Mutations in a nanobody designed against a MerR family transcriptional regulator

The nanobody covered a largely helical surface of a MerR family transcriptional regulator from Pseudomonadota, where an exposed hydrophobic patch lay beside charged side chains and short loops. All structures and outcomes below came from computational prediction rather than measurement, and real binding may differ.

Target sequence: MENGNRLPQLAICILEEQTQVTLADLCHACAVHAERIIELVDIGLLEPRGREPARWRFSGASLQRARRALRLQRDIGVDLAGAALALELLDEIESLRARLRALGGE

Starting nanobody sequence: QVQLVESGGGSVQAGGSLRLSCVASGDTFGIFIMGWFRQAPGKEREGVAALLTDDGETYYADSVKGRFTVSLDNAKNTVYLQMNSLKPEDTALYYCAAAGPDPSSGSYNSAKVYWGQGTQVTVSA

In silico complex, binder last:
């Protein structure tokens, strides 16, 4: 039995609203070293609570953002800054769509 | 807002099979995890299976691994739970759950979990 099943266990924990996701959890779930997650925090793509990496706590939504950013780098070949820009633009698109729905757009 | 509606529950003899469905509707764009929980009378609710919507990676509780399969039809926003080789101890109320962005938060780093009302599965000896 393989012990590398932490990502699926984290999914159950997030659904149970056990949302104290650590740096180690993200590293395992994204299959990257801590340096990669720290870079995502440094550029503002992820916003953990806590003063230092060992004490960081992330929300479950940070899992989704980290996986998206890293997949953009892997699959499309953008650098980290490009991935962060792409996600910021997607966030803005979602915000604009939400505003259109609130205005009753037909 | 996301609404989850389960179906497919019922009564079956031990060794039988059932397939549960959970249809997600509403603002489903940002849902990134979907899963199944169950609660038997007098017991705490427990996670059964879950998947990530981006690549379909799955999780199973040890008690159901090899017998249950979770899957997703993204086009229909529907998650399934195929339950094979059912045992009386699988008798429970089965709930669908989903996690997505929290619309009441000003941050895309916040998540909210939505729950269905449950569908009953009864397995007779």
């Amino acid at each position: 039995m393989e012990n590398g099943n932490r990502l699926p266990q984290l999914a159950i924990c997030i659904l149970e609203e056990q949302t104290q996701v650590t740096l180690a959890d993200l590293c395992h779930a994204c299959a990257v070293h801590a340096e990669r997650i720290i870079e995502l925090v440094d550029i503002g793509l992820l916003e953990p609570r806590g003063r230092e990496p060992a004490r960081w706590r992330f929300s479950g939504a940070s899992l989704q953002r980290a996986r998206r950013a890293l997949r953009l780098q892997r699959d499309i070949g953008v650098d980290l800054a490009g991935a962060a820009l792409a996600l910021e633009l997607l966030d803005e698109i979602e915000s604009l769509r939400a505003r259109l729905r609130a205005l009753g757009g037909e | 807002q996301v609404q989850l509606v389960e179906s497919g529950g019922g009564s079956v003899q031990a060794g039988g099979s059932l397939r549960l469905s959970c249809v997600a509707s509403g603002d489903t764009f940002g849902i990134f995890i979907m899963g199944w929980f169950r609660q038997a009378p007098g017991k705490e609710r427990e996670g059964v299976a879950a998947l990530l919507t981006d690549d379909g990676e799955t999780y199973y509780a040890d008690s159901v691994k090899g017998r249950f399969t979770v899957s997703l039809d993204n086009a229909k926003n529907t998650v399934y739970l195929q339950m094979n080789s059912l045992k009386p101890e699988d008798t429970a109320l089965y709930y669908c759950a989903a996690a997505g962005p929290d619309p009441s938060s000003g941050s895309y780093n916040s998540a909210k979990v939505y729950w269905g009302q449950g569908t009953q599965v009864t397995v007779s000896a």

Residues were numbered sequentially along each chain, not by an antibody scheme. In the starting model, nanobody Ile33, Phe37 and Tyr59 covered the target helix from Pro8 to Glu16. Nanobody Asp54 and Asp55 paired with target Arg67, and nanobody Asp27 with target Arg101. Every mutation was in the nanobody, and each mutant was compared with the parent sequence, meaning the best design up to that point.

(1) N109S was predicted to impair binding. The backbone of Asn109 in CDR3 had hydrogen-bonded to target Ser59, and the mutant could not be placed reliably. Serine keeps that backbone, which suggested that the asparagine side chain also mattered.

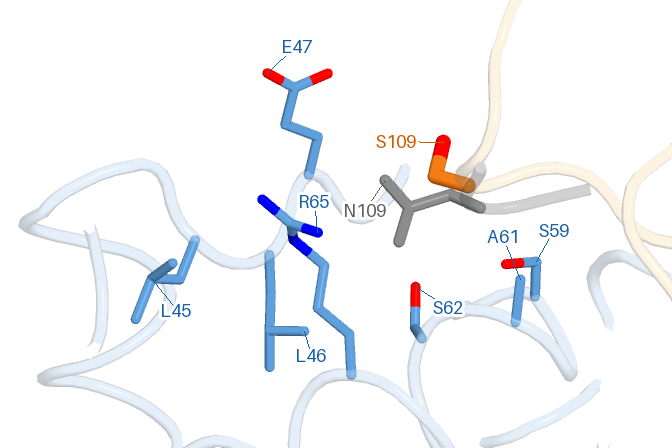
N109S near target Glu47, Ser59 and Ser62, with the old side chain in gray, the new one in orange and target residues in blue. Each close-up shows one of several predicted models, with close polar atoms joined by dashes; the text counts only contacts that most of the models share.

(2) With D54N+Y59L+A99P, the modelled interaction got far weaker, and no dependable pose emerged. In CDR2, Asp54 had formed salt bridges with target Arg67 and Arg71, which neutral asparagine cannot do, and Tyr59 had covered target Pro8, Gln9 and Ile12. Proline may also have strained CDR3 where Ala99 had grazed target Ile14 and Leu15.

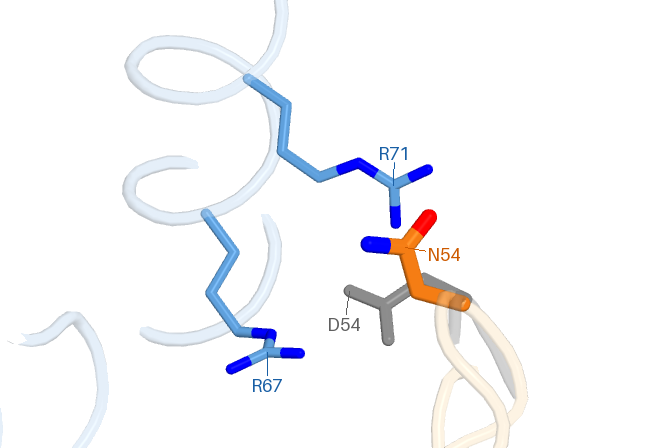
D54N overlaid on the parent's pose, beside target Arg67 and Arg71.

(3) D54E+Y59N+Y108L underperformed in silico and left the binding mode uncertain. Glutamate kept the charge at position 54 but changed its reach. The other mutations removed aromatic rings that had rested against target Pro8, Gln9 and Ile12 (Tyr59) and target Asp91 (Tyr108). Their separate effects were unknown.

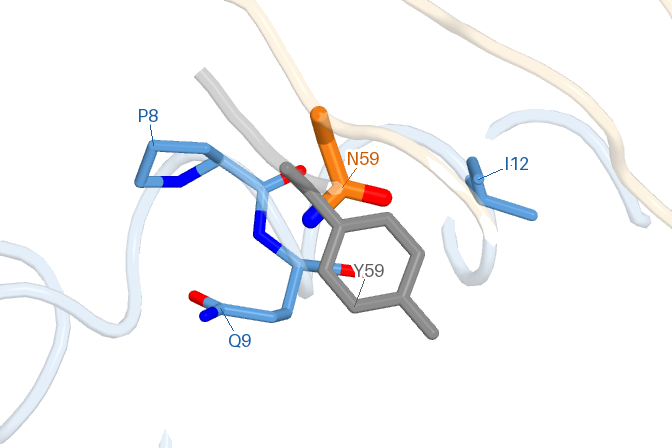
Y59N beside target Pro8, Gln9 and Ile12.

(4) Predicted binding was reduced by S110D, with no trustworthy pose. Ser110 in CDR3 had only brushed target Ser59 and Ala61, so its contacts did little to explain the result.

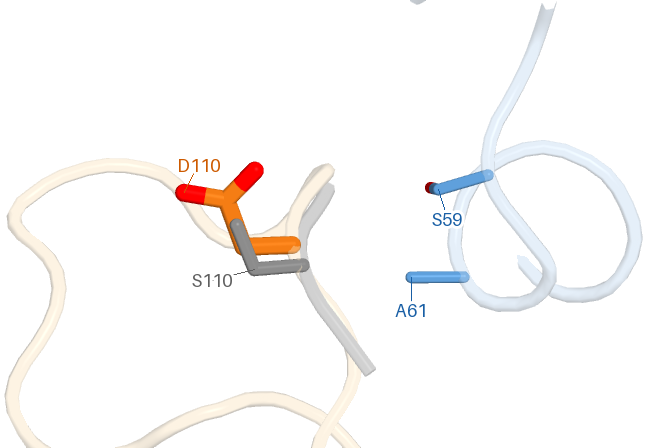
S110D beside target Ser59 and Ala61.

(5) T58E+N109S+A111V was expected to be a weaker binder, and its placement was unresolved. Thr58 and Ala111 had made marginal contact with target Pro8 and Ala61, respectively. N109S had been unfavorable alone and could have accounted for the loss.

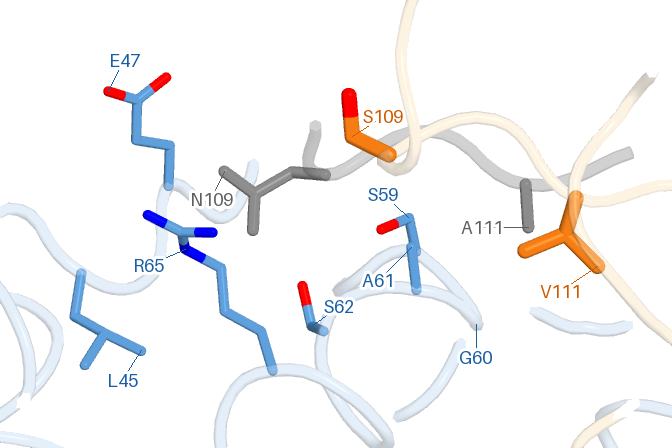
N109S and A111V near target Glu47 and Ser59 to Ser62.

(6) I33V+L52F+Y108R was predicted to improve binding and became the parent sequence. Val33 in CDR1 retained the contacts with target Ala11, Ile14 and Leu15. Leu52 in CDR2 had touched target Leu7 and Arg67, whereas the larger Phe52 lay against Leu10, Ala11, Ile14 and Arg67. Tyr108 had simply rested on target Asp91, but Arg108 formed salt bridges with both Asp91 and Glu88. Fuller hydrophobic packing and charge pairing may each have contributed.

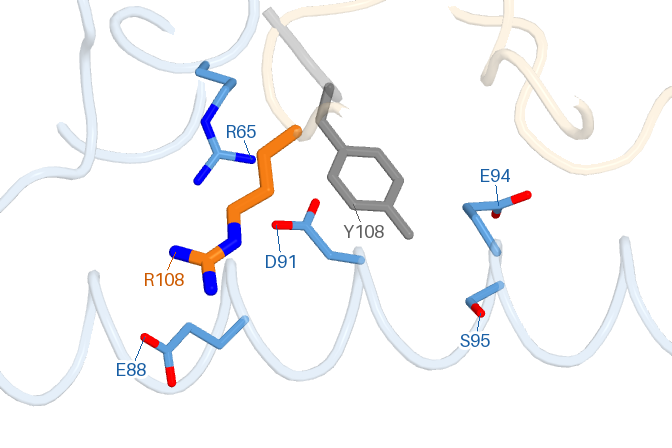
Y108R among target Arg65, Glu88 and Asp91.

(7) V33I+F52D+P101Y impaired predicted binding. Asp52 gained salt bridges with target Arg67 and Arg71 and a hydrogen bond to Gln64, but gave up the ring's hydrophobic contacts, and nanobody Asp54 lost its pairing with Arg67. Ile33 lacked the contact with target Ala11, while Tyr101 in CDR3 touched target Glu94 as proline had. The polar gains apparently did not repay the lost packing.

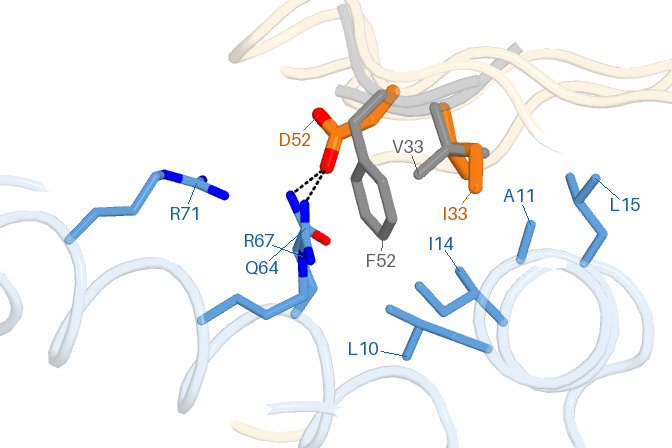
F52D and V33I near target Ala11, Ile14, Gln64, Arg67 and Arg71.

(8) The modelled interaction got weaker with F52D+P101Y+P103E. Asp52 again traded hydrophobic packing for target Gln64 and Arg67, and nanobody Asp54 again lost Arg67, suggesting that the two acids competed. Tyr101 moved to target Arg68, and Glu103, like the proline before it, stayed peripheral. Because P101Y accompanied F52D both times, neither was isolated as the cause.

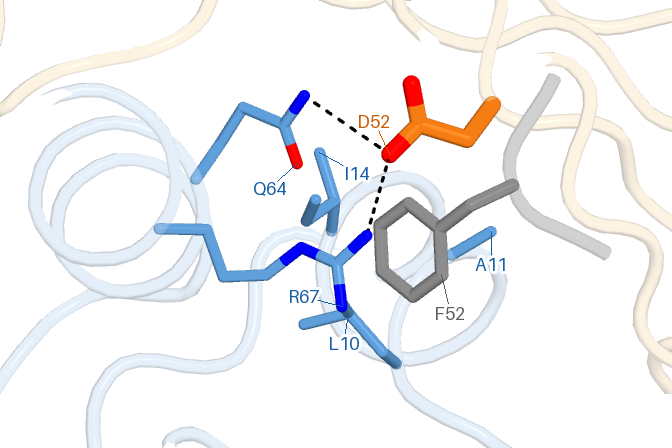
F52D beside target Leu10, Ala11, Ile14, Gln64 and Arg67.

(9) G35D was expected to be a much weaker binder and yielded no reliable complex. Gly35, at the end of CDR1, had lightly touched target Leu15. Aspartate probably forced bulk and an unpaired charge into a tight hydrophobic space.

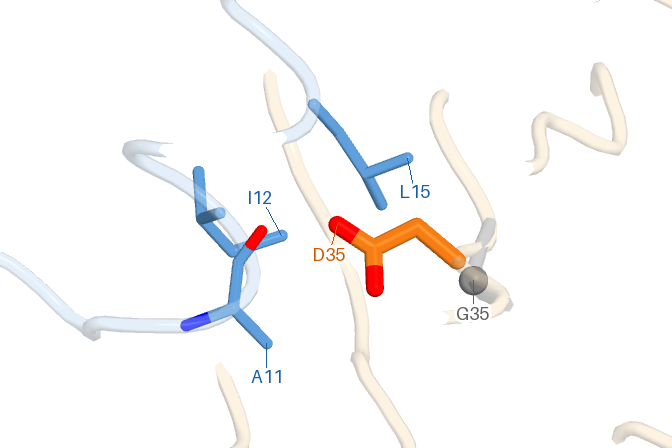
G35D overlaid on the parent's pose, near target Ala11, Ile12 and Leu15.

(10) Predicted binding was greatly reduced by V33A+R108F+N109D, and the pose was uncertain. Alanine offered less surface to target Ala11, Ile14 and Leu15, and phenylalanine could not keep the salt bridges of Arg108. Asn109 had hydrogen-bonded to target Ser62, and aspartate there may have been repelled by target Glu47.

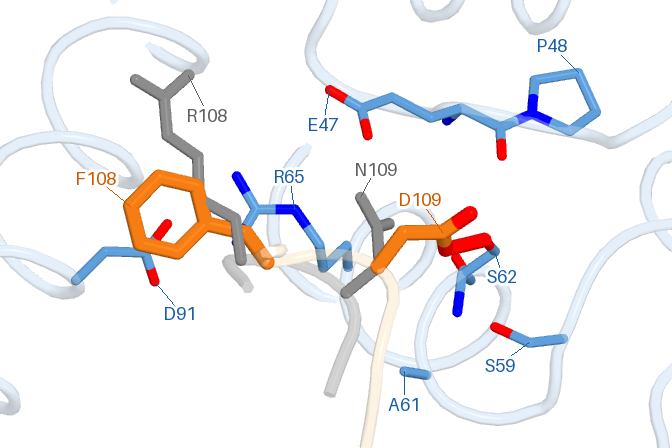
N109D and R108F near target Glu47, Ser62, Arg65 and Asp91.

(11) F52L+A98G+N109L underperformed by a wide margin in silico, with no settled placement. It removed the ring at position 52, a methyl group near target Leu15, and the amide suited to bonding with target Ser62. Leu52 had been tolerated in the starting design, so the reversion alone seemed an unlikely explanation.

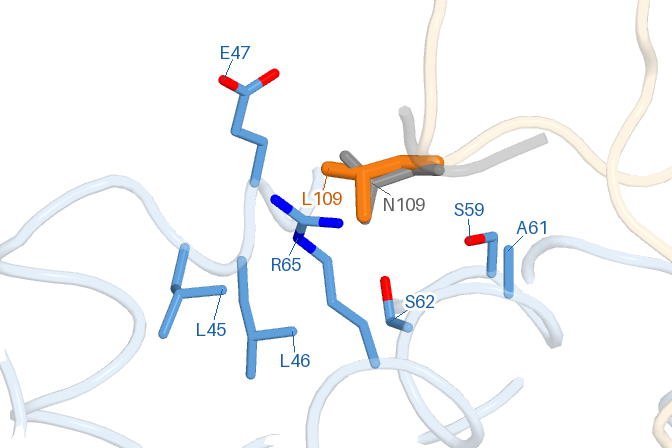
N109L near target Leu45, Glu47, Ser59 and Ser62.

(12) F29Q left predicted binding essentially unchanged and was not retained. Phe29 in CDR1 had leaned on target Arg97, and Gln29 leaned on target Arg101 instead. This charged edge evidently did not require an aromatic ring.

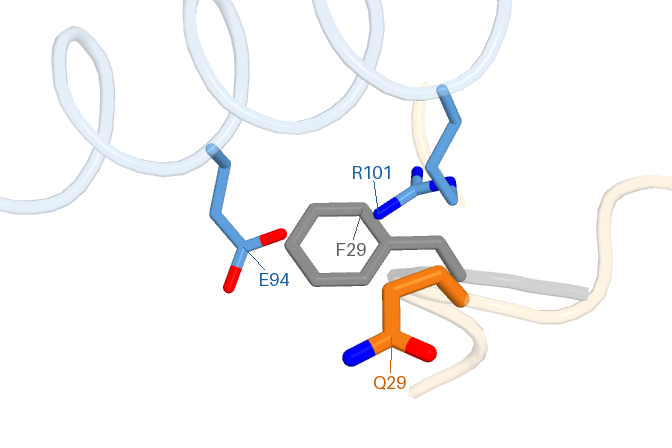
F29Q near target Glu94 and Arg101, with the parent overlaid on the mutant's pose.

(13) F29D+A111Q outperformed the parent sequence in silico and replaced it. Asp29 turned the contact with target Arg97 into a salt bridge and also touched Glu94. Ala111 in CDR3 had merely rested on target Ala61, whereas the longer, polar Gln111 hydrogen-bonded to the target backbone at Ile14 and Gly60. Either could have driven the gain, which came despite a lost salt bridge between nanobody Glu57 and target Arg67.

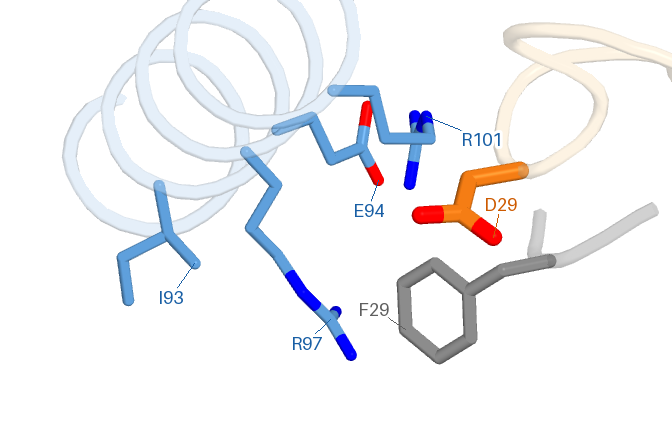
F29D among target Ile93, Glu94, Arg97 and Arg101.

(14) With N109W, the modelled interaction got weaker. In this parent, Asn109 had hydrogen-bonded to target Ser59 and Ser62 and to the backbone of Leu45 and Glu47. Trp109 lay against target Leu45, Glu47 and Arg65 and bonded to Glu47, but lost the rest of that network. The site appeared to suit a compact amide better than a bulky ring.

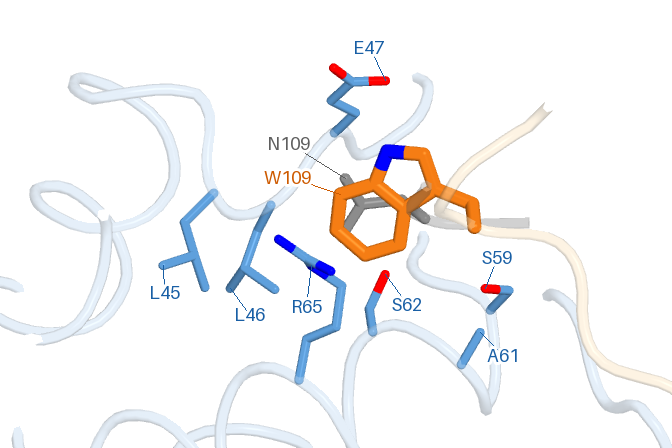
N109W among target Leu45, Glu47, Ser59, Ser62 and Arg65.

(15) F52R+D55K+T58D was predicted to impair binding severely. Arg52 only skimmed the target where Phe52 had nestled against Ala11, Ile14 and Arg67. Lys55 made no lasting contact where Asp55 had paired with Arg67, and position 58 remained marginal. Nanobody Asp54 also lost its salt bridge to target Arg71. Positive charges facing the target's arginines probably pushed CDR2 away.

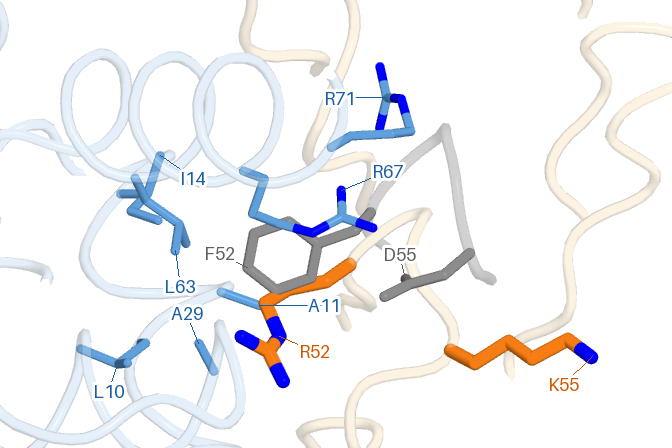
F52R and D55K near target Ala11, Ile14, Arg67 and Arg71.

(16) D54S+S110I+V113P was expected to be a far weaker binder, and no convincing pose was found. Serine could not replace the salt bridges of Asp54 with target Arg67 and Arg71, and isoleucine added bulk near target Ala61. Proline may have distorted CDR3 where Val113 had met target Leu15 and Glu17.

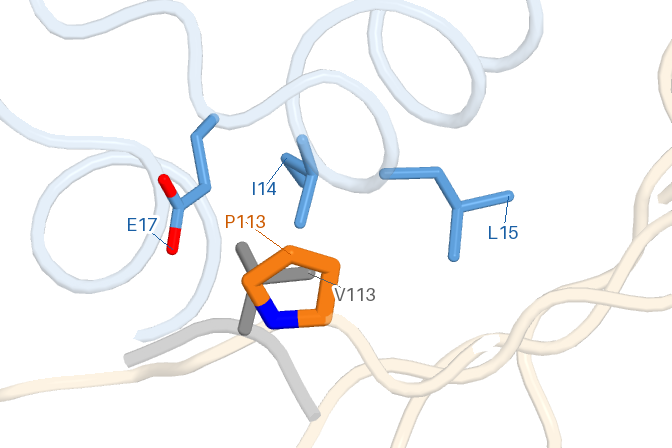
V113P beside target Ile14, Leu15 and Glu17.

(17) D27E reduced predicted binding despite conserving the charge. Asp27 in CDR1 had touched target Ala98 and formed a salt bridge with target Arg101, but Glu27 held no persistent contact. Nearby Asp29 and Phe32 of the nanobody also lost contacts, suggesting that side-chain length mattered for seating the loop.

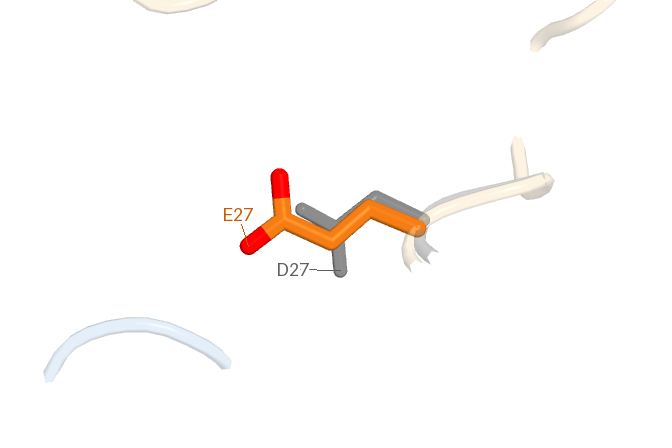
D27E with the parent overlaid on the mutant's pose and no target residue close enough to draw.

(18) G56S improved predicted binding and was carried forward. Neither glycine nor serine at this CDR2 position stayed in contact with the target, although neighboring Asp55 gained a contact with target Leu7. Serine may have steadied the loop, but the contacts did not establish why it helped.

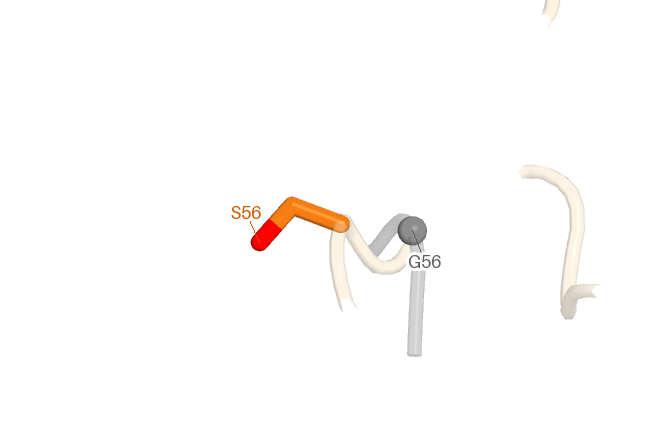
G56S, with no target residue close enough to draw.

The best design overall carried F29D+I33V+L52F+G56S+Y108R+A111Q. It was expected to be a much stronger binder than the starting nanobody, although its interface was modelled with only moderate confidence.

Final nanobody sequence: QVQLVESGGGSVQAGGSLRLSCVASGDTDGIFVMGWFRQAPGKEREGVAALFTDDSETYYADSVKGRFTVSLDNAKNTVYLQMNSLKPEDTALYYCAAAGPDPSSGSRNSQKVYWGQGTQVTVSA

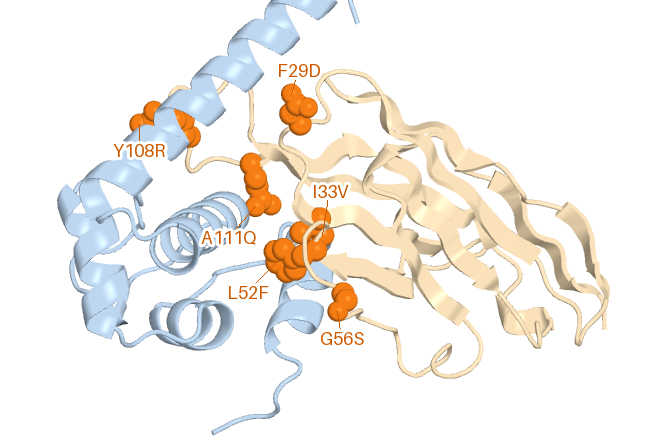
The final complex, with the target in pale blue, the nanobody in pale orange and side chains that differ from the start as orange spheres.

The predictions favored a hydrophobic center surrounded by matched polar groups. Nanobody Phe32, Val33, Phe37, Phe52, Tyr59 and Val113 covered the target helix bearing Ala11, Ile12, Ile14 and Leu15. The target's arginines called for acids, with Asp54 and Asp55 facing Arg67 and Arg71, Asp29 facing Arg97, and Asp27 facing Arg101. In CDR3, Arg108 paired with target Asp91 despite the like charge of nearby target Arg65, while the amides of Asn109 and Gln111 bonded to exposed target backbone. Serine was preferred to glycine at position 56.

Single mutations argued against aspartate at nanobody positions 35 and 110, glutamate at 27, and serine or tryptophan at 109. With less certainty, the combined mutants argued against charge at position 52, replacement of Asp54 or Tyr59, and positive residues opposite target Arg67 and Arg71.